Reshaping a minibinder against Bacillus anthracis IF-3

An arginine stands on a strand of the target, carrying a positive charge among valines and a methionine, with loops and a helix nearby. This site belongs to translation initiation factor IF-3 from Bacillus anthracis, and a 66-residue minibinder meets it with two helices and the loop between them. All structures and binding outcomes here come from computation, not measurement.

Target sequence: MMINEQIRAREVRLVGANGDQLGIKSRNDALDLAANLNLDLVLVAPNAKPPVCRIMDYGKFRFEQQKKEKEQRKNQKVISMKEVRLSPTIDEHDFNTKLRNAIKFLEKGDKVKASIRFKGRAITHKEIGQRVLDRFSEACAEVSTIESKPKMEGRSMFLVLAPKNDK

Starting binder: PPPTPAERRKRLLDELRFLLGIEGLTRQQREDAIDIILYDARHAGDSPEMRQVIRAAEAALARVRQ

Backbone model:
Amino acid sequence: MMINEQIRAREVRLVGANGDQLGIKSRNDALDLAANLNLDLVLVAPNAKPPVCRIMDYGKFRFEQQKKEKEQRKNQKVISMKEVRLSPTIDEHDFNTKLRNAIKFLEKGDKVKASIRFKGRAITHKEIGQRVLDRFSEACAEVSTIESKPKMEGRSMFLVLAPKNDK
Amino acid sequence: PPPTPAERRKRLLDELRFLLGIEGLTRQQREDAIDIILYDARHAGDSPEMRQVIRAAEAALARVRQ
Repeated sequence: MMINEQIRAREVRLVGANGDQLGIKSRNDALDLAANLNLDLVLVAPNAKPPVCRIMDYGKFRFEQQKKEKEQRKNQKVISMKEVRLSPTIDEHDFNTKLRNAIKFLEKGDKVKASIRFKGRAITHKEIGQRVLDRFSEACAEVSTIESKPKMEGRSMFLVLAPKNDK
Repeated sequence: PPPTPAERRKRLLDELRFLLGIEGLTRQQREDAIDIILYDARHAGDSPEMRQVIRAAEAALARVRQ
């Protein structure tokens, strides 16, 4: 925003430091009013007719805006995808181990790709893998949403879970 | 004499309404104008009046950003 001597308009509509409307002032009268208060004249609406200016402490305003922008940058998250590999014949112990890992990834904000590779004749029984993946996704339902339903790619079936608290 | 919270609310809401009615501003210019009102309300001390100003300005900011 343009301030003080940078403002070249001959007349401005002036808003006071408390938000009160002070009417139309010459550039020099508006500058004098701001200076008498030890504040700045700030061009808020350059395209208005006449342009709108406000009296305020611009340095303090800019400091607080920069601080807020810095905090927003620190709160940005990097989302990654973790793969969890299952067997169509996975036992309960190994299933629960994979499940705990997937839940941990989802709670951290990562996506999870759960996959099953079919070996030999096992590909003729895709429904077994489908049931394993359905069970896995249901067990993650409290912390995830299904981004991609189970689908085949070559000899592998996979799904993708997204973290539920991502919103 | 300093304005009452209700007077300060009226002035800030009137200013917000005035700035939102100006034609020809860029999105960034509208956001900057609204941010000034948010700054004033947030630094005026906590009160129901200033919370109302903050809610109105935040709603306006969300509409400008869409």

Each round makes one or more swaps in the best binder so far, called the reference, and compares the result with it.

Round 1 makes D32→F in the binder's second helix, where the aspartate touches only target M1. Predicted affinity increases greatly, and this design becomes the reference. The phenylalanine keeps that contact and reaches target V42, V44, Y58 and F61. This largely nonpolar patch probably suits a hydrophobic side chain better than a carboxylate, which is costly to pull out of water.

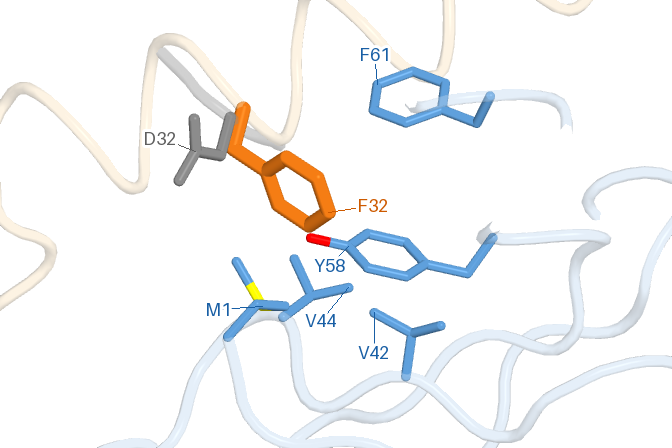
D32→F, with the old side chain in gray, the new one in orange, and target M1, V42, V44, Y58 and F61 in blue. The close-ups each come from a single predicted structure, whose polar contacts are dashed; the description keeps to bonds found in a majority of the models.

Round 2 combines T4→S + F32→D + I36→F. T4 has no lasting target contact, F32 covers the nonpolar patch, and I36 lies against target R54, M56 and F61. The design is predicted to bind far worse and is dropped. S4 stays free, F36 adds target V42 and V44, and D32 retains only target M1. Undoing the first swap is the likeliest cause, and a ring at position 36 apparently cannot compensate.

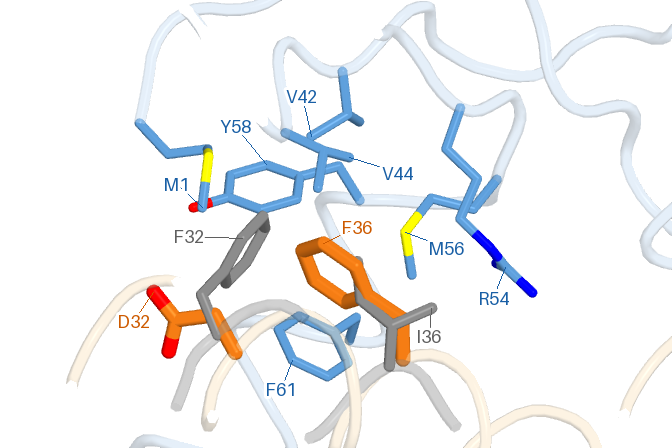
F32→D + I36→F beside target M1, V42, V44, R54 and F61.

Round 3 tries I22→V in the binder's loop, where isoleucine rests on target A45, A48 and V52. The modelled interface deteriorates, so the reference stands. Valine meets target A45, N47 and A48 but misses V52, which suggests that it is too short for this spot.

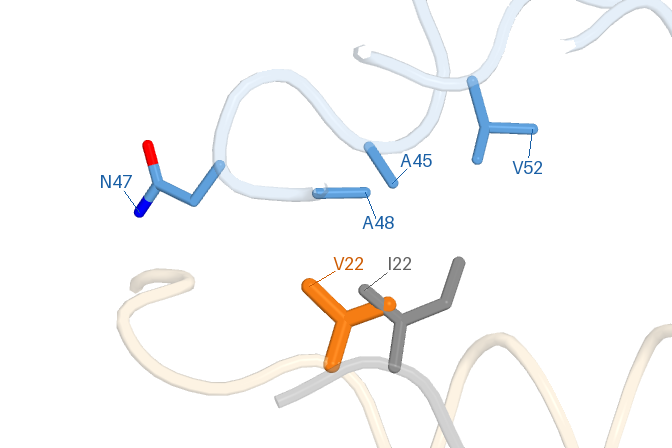
I22→V with target A45, N47, A48 and V52.

Round 4 makes D35→M + Y39→L + H43→R, all facing the target's helix. There D35 touches target F61, Y39 touches K60, F61 and E64, and H43 touches E64. Predicted affinity decreases sharply, and none of the swaps is kept. M35 adds target Q65 and K68, L39 trades target K60 for Q65, and R43 hydrogen-bonds to the backbone of target K60, close to its positive charge. Repulsion or the loss of the tyrosine ring may contribute, but the effects cannot be separated.

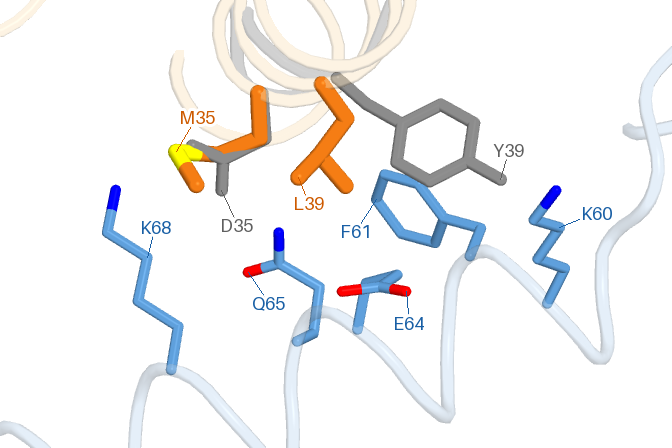
D35→M + Y39→L facing target K60, F61, E64, Q65 and K68.

Round 5 moves to the binder's first helix with R11→Y. The arginine forms a salt bridge with target D20. The variant is predicted to bind better and becomes the reference. Tyrosine lies along target N18, G19 and D20, while binder G24 gains a backbone hydrogen bond to target N47. A flat ring may fit this glycine-containing loop, although the shifts elsewhere could matter as much.

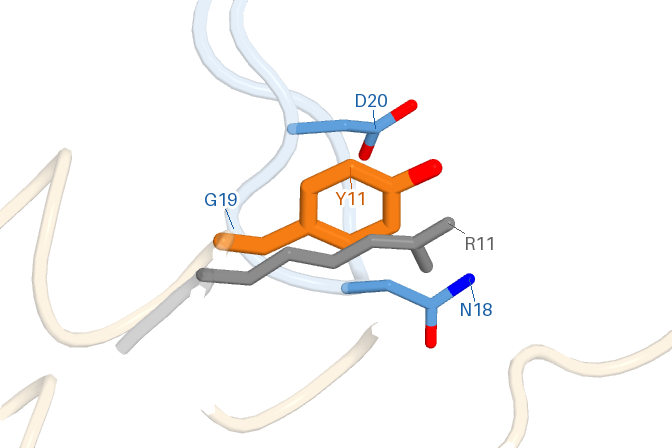
R11→Y beside target N18, G19 and D20.

Round 6 tests Y11→T, removing the ring that lies along that target loop. Predicted affinity is essentially unchanged, and tyrosine stays. Threonine touches target G19 and D20, while binder R8 hydrogen-bonds to target N18. The ring therefore seems dispensable, perhaps because a neighbor can take over part of its role.

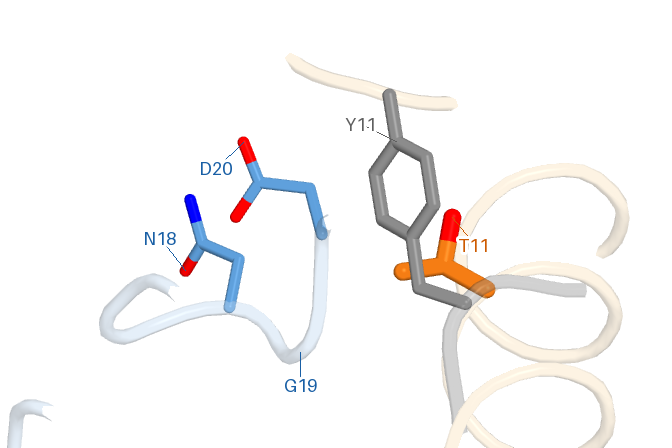
Y11→T beside target N18, G19 and D20.

Round 7 makes G24→Q at the loop glycine whose backbone bonds to target N47. The modelled interface holds steady, and the reference is retained. Glutamine makes the same bond, which is plausible because a backbone interaction needs no particular side chain.

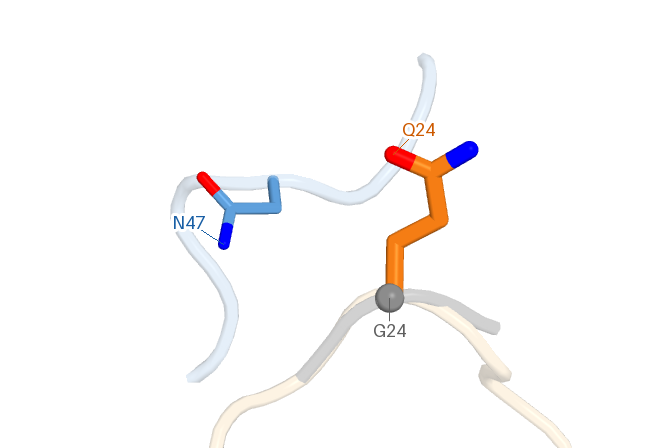
G24→Q next to target N47.

Round 8 tries D40→E in the second helix, lengthening an acid that pairs with target R54. The design is predicted to bind about as well and is not adopted. Glutamate keeps the salt bridge and also leans against the arginine, but the extra reach appears to bring little.

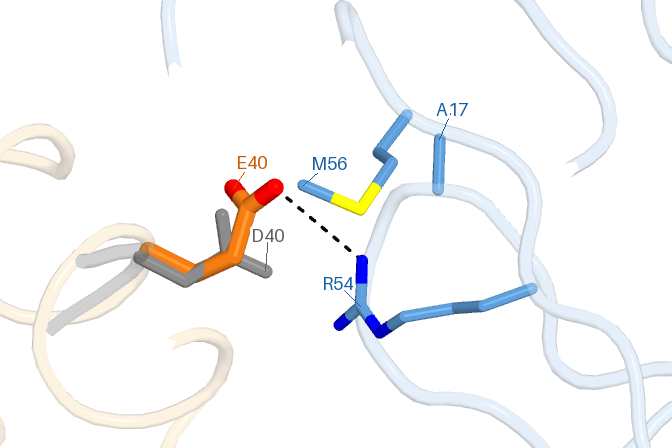
D40→E with target A17, R54 and M56.

Round 9 introduces Q29→F in the second helix, where glutamine rests against target P46. Predicted affinity decreases greatly, and the swap is discarded. The binder can no longer be placed reliably on the target, so there are no trustworthy contacts to explain the result. One possibility is that a rigid, bulky ring does not fit where a flexible polar chain does.

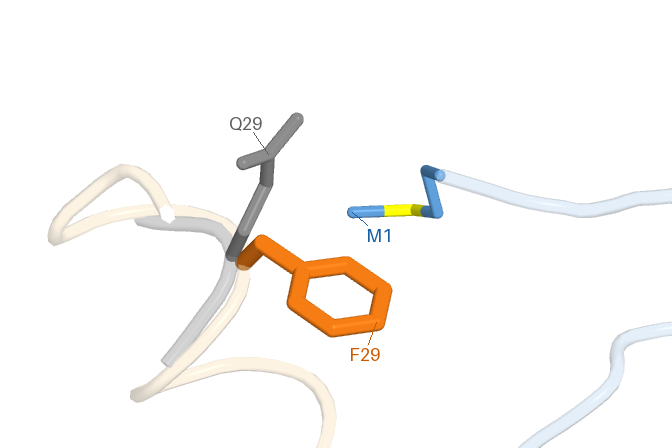
Q29→F with target M1, the reference overlaid on the new model.

Round 10 combines R8→A + E15→S + F32→L. R8 grazes target N18, E15 touches target V15 and forms a salt bridge with R54, and F32 occupies the nonpolar patch. The modelled interface deteriorates severely, leaving the reference in place. Again the binder's position is too uncertain to read contacts from. Losing the salt bridge is a plausible cause, but any of the swaps could contribute.

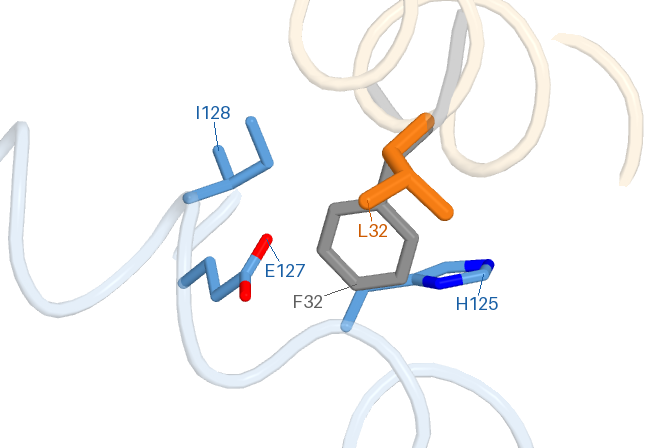
F32→L with target H125, E127 and I128, the reference overlaid on the new model.

Round 11 makes L19→F + I22→L + Q29→E, whose old residues touch target V44, A48 and P46, respectively. Predicted affinity increases slightly, and all three swaps enter the reference. F19 spans target V44 and V52, L22 brushes target A45, A48 and V52, and E29 keeps target P46 while hydrogen-bonding to N47. Fuller coverage of the valines or the new bond may help, though no single swap can claim the gain.

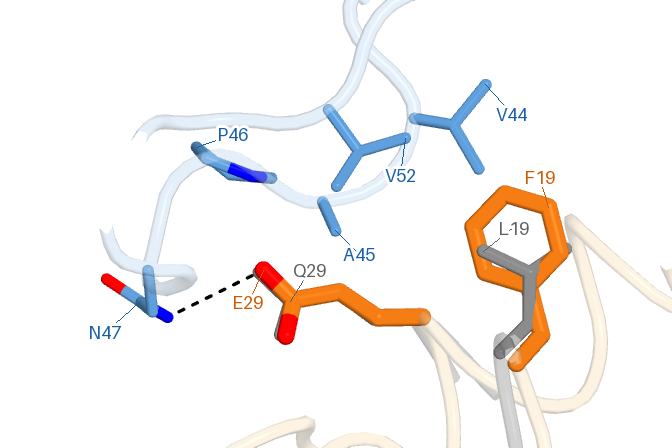
L19→F + Q29→E with target V44, A45, P46, N47 and V52.

Round 12 applies Y11→R, putting the starting residue back where tyrosine contacts target N18, G19 and D20. The variant is predicted to bind about equally well, so Y11 remains. Arginine touches target N18 and restores the salt bridge to D20. Tyrosine's earlier advantage does not reappear in this background, and the contacts do not show why.

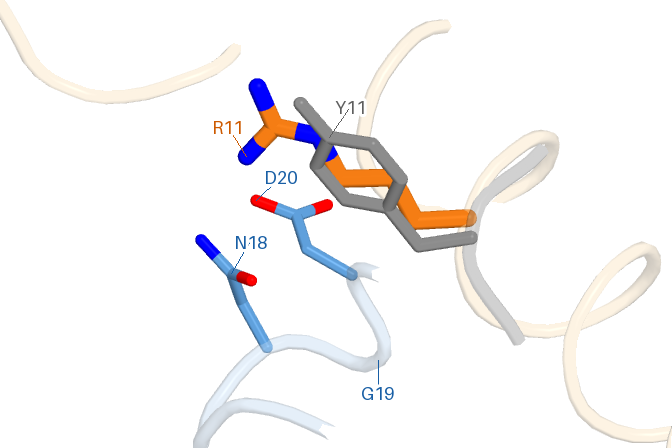
Y11→R beside target N18, G19 and D20.

Round 13 tests F32→I, where the ring currently touches target M1, V42, V44 and F61. Predicted affinity hardly moves, and the reference keeps phenylalanine. Isoleucine reaches only target M1, while binder D35 gains a hydrogen bond to target Q65 and a salt bridge to K68. Those bonds may offset the lost packing. Since aspartate at position 32 has the same limited contact yet fares much worse than the ring, nonpolar character may also matter more than size.

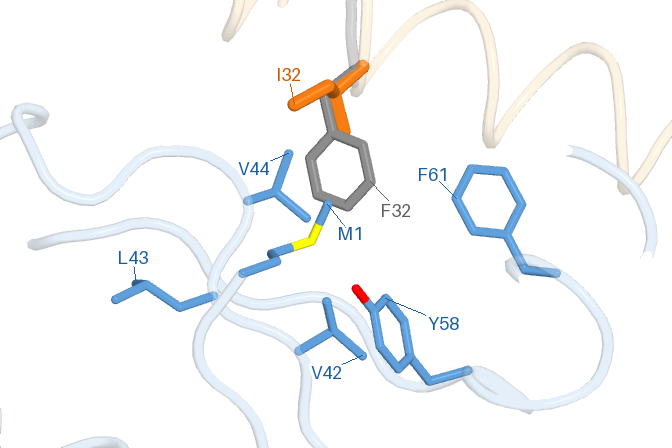
F32→I with target M1, V42, L43, V44, Y58 and F61.

Round 14 makes D40→T, replacing the aspartate that forms a salt bridge with target R54. The modelled interface improves, and this design becomes the reference. Threonine hydrogen-bonds to the arginine, and binder H43 gains a hydrogen bond to target E64. Because binder E15 already pairs with target R54, a neutral partner may serve it at a lower cost in shed water than either aspartate or glutamate.

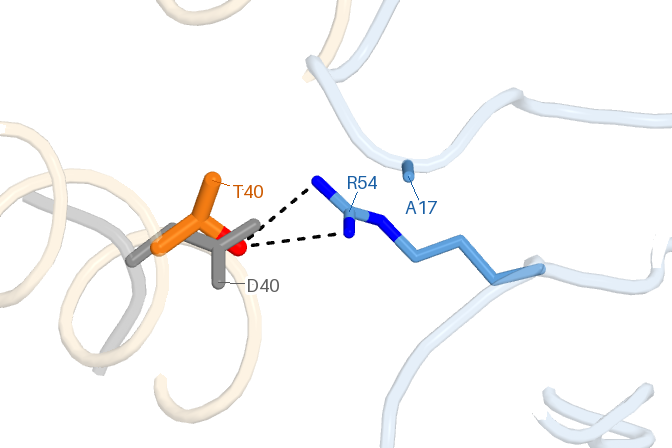
D40→T with target A17 and R54.

Round 15 tries F19→Y, adding a hydroxyl to the first-helix ring that covers target V44 and V52. Predicted affinity stays level, and phenylalanine is retained. Tyrosine keeps target V44 but loses V52, and its hydroxyl finds no evident partner, which may be why it adds nothing.

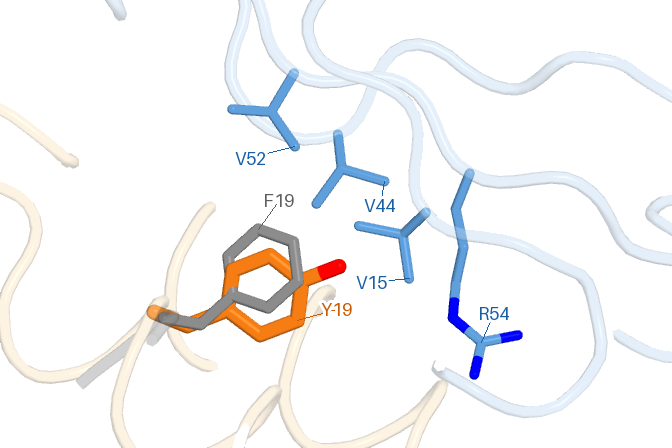
F19→Y with target V15, V44, V52 and R54.

Round 16 makes L22→M, where leucine lightly contacts target A45, A48 and V52. The design is predicted to bind much as before, and the swap is not carried forward. Methionine settles against target V52. Together with the valine result, this suggests that the position accepts different nonpolar shapes if they are long enough.

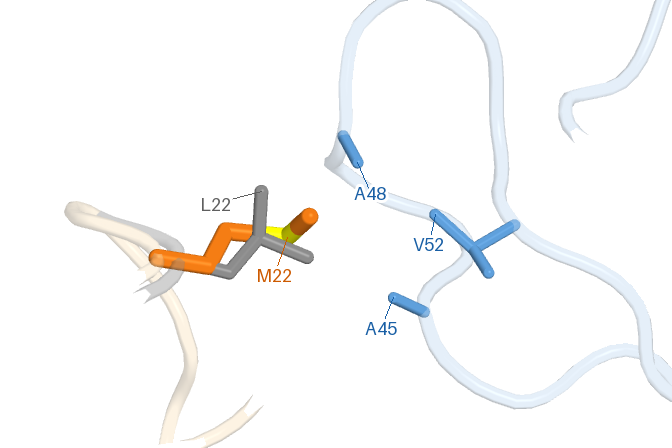
L22→M with target A45, A48 and V52.

The best design overall comes from round 14 and carries R11→Y + L19→F + I22→L + Q29→E + D32→F + D40→T. It is predicted to bind far better than the starting binder, and its interface is modelled with confidence.

Final binder: PPPTPAERRKYLLDELRFFLGLEGLTRQEREFAIDIILYTARHAGDSPEMRQVIRAAEAALARVRQ

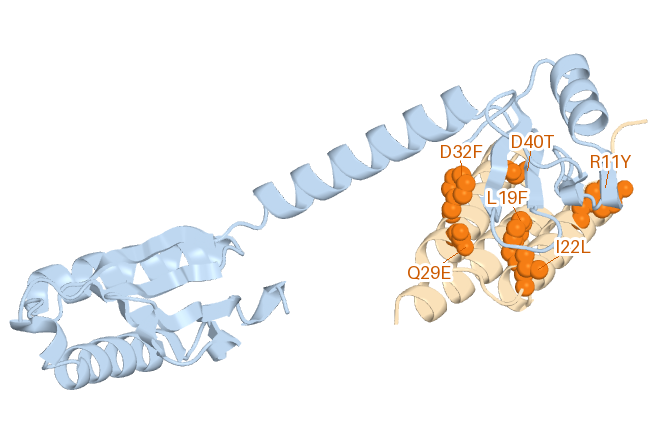
The whole final complex, with the target in pale blue, the binder in pale orange, and the side chains that differ from the start as orange spheres.

Above all, the predictions favor a hydrophobic residue at binder position 32, facing the patch formed by target M1, V42, V44, Y58 and F61. Phenylalanine gives the largest gain, and isoleucine matches it in a later background. Around it, binder F18 and F19 cover target R13, V44 and V52, while binder I36 and Y39 both rest on target F61. For target R54, the favored arrangement is an acid at binder position 15 with a neutral hydrogen-bonding threonine at 40, although the acid is never tested alone.

The edges are more forgiving. Position 11 accepts tyrosine, threonine or, in the later background, arginine, position 24 takes glycine or glutamine, and position 22 suits isoleucine, leucine or methionine. Position 29 appears best kept polar, as glutamine or glutamate. The predictions argue against aspartate at 32, valine at 22 and phenylalanine at 29. With less certainty, since these swaps come only in groups, they also discourage removing binder E15 or Y39, or placing a positive charge beside target K60.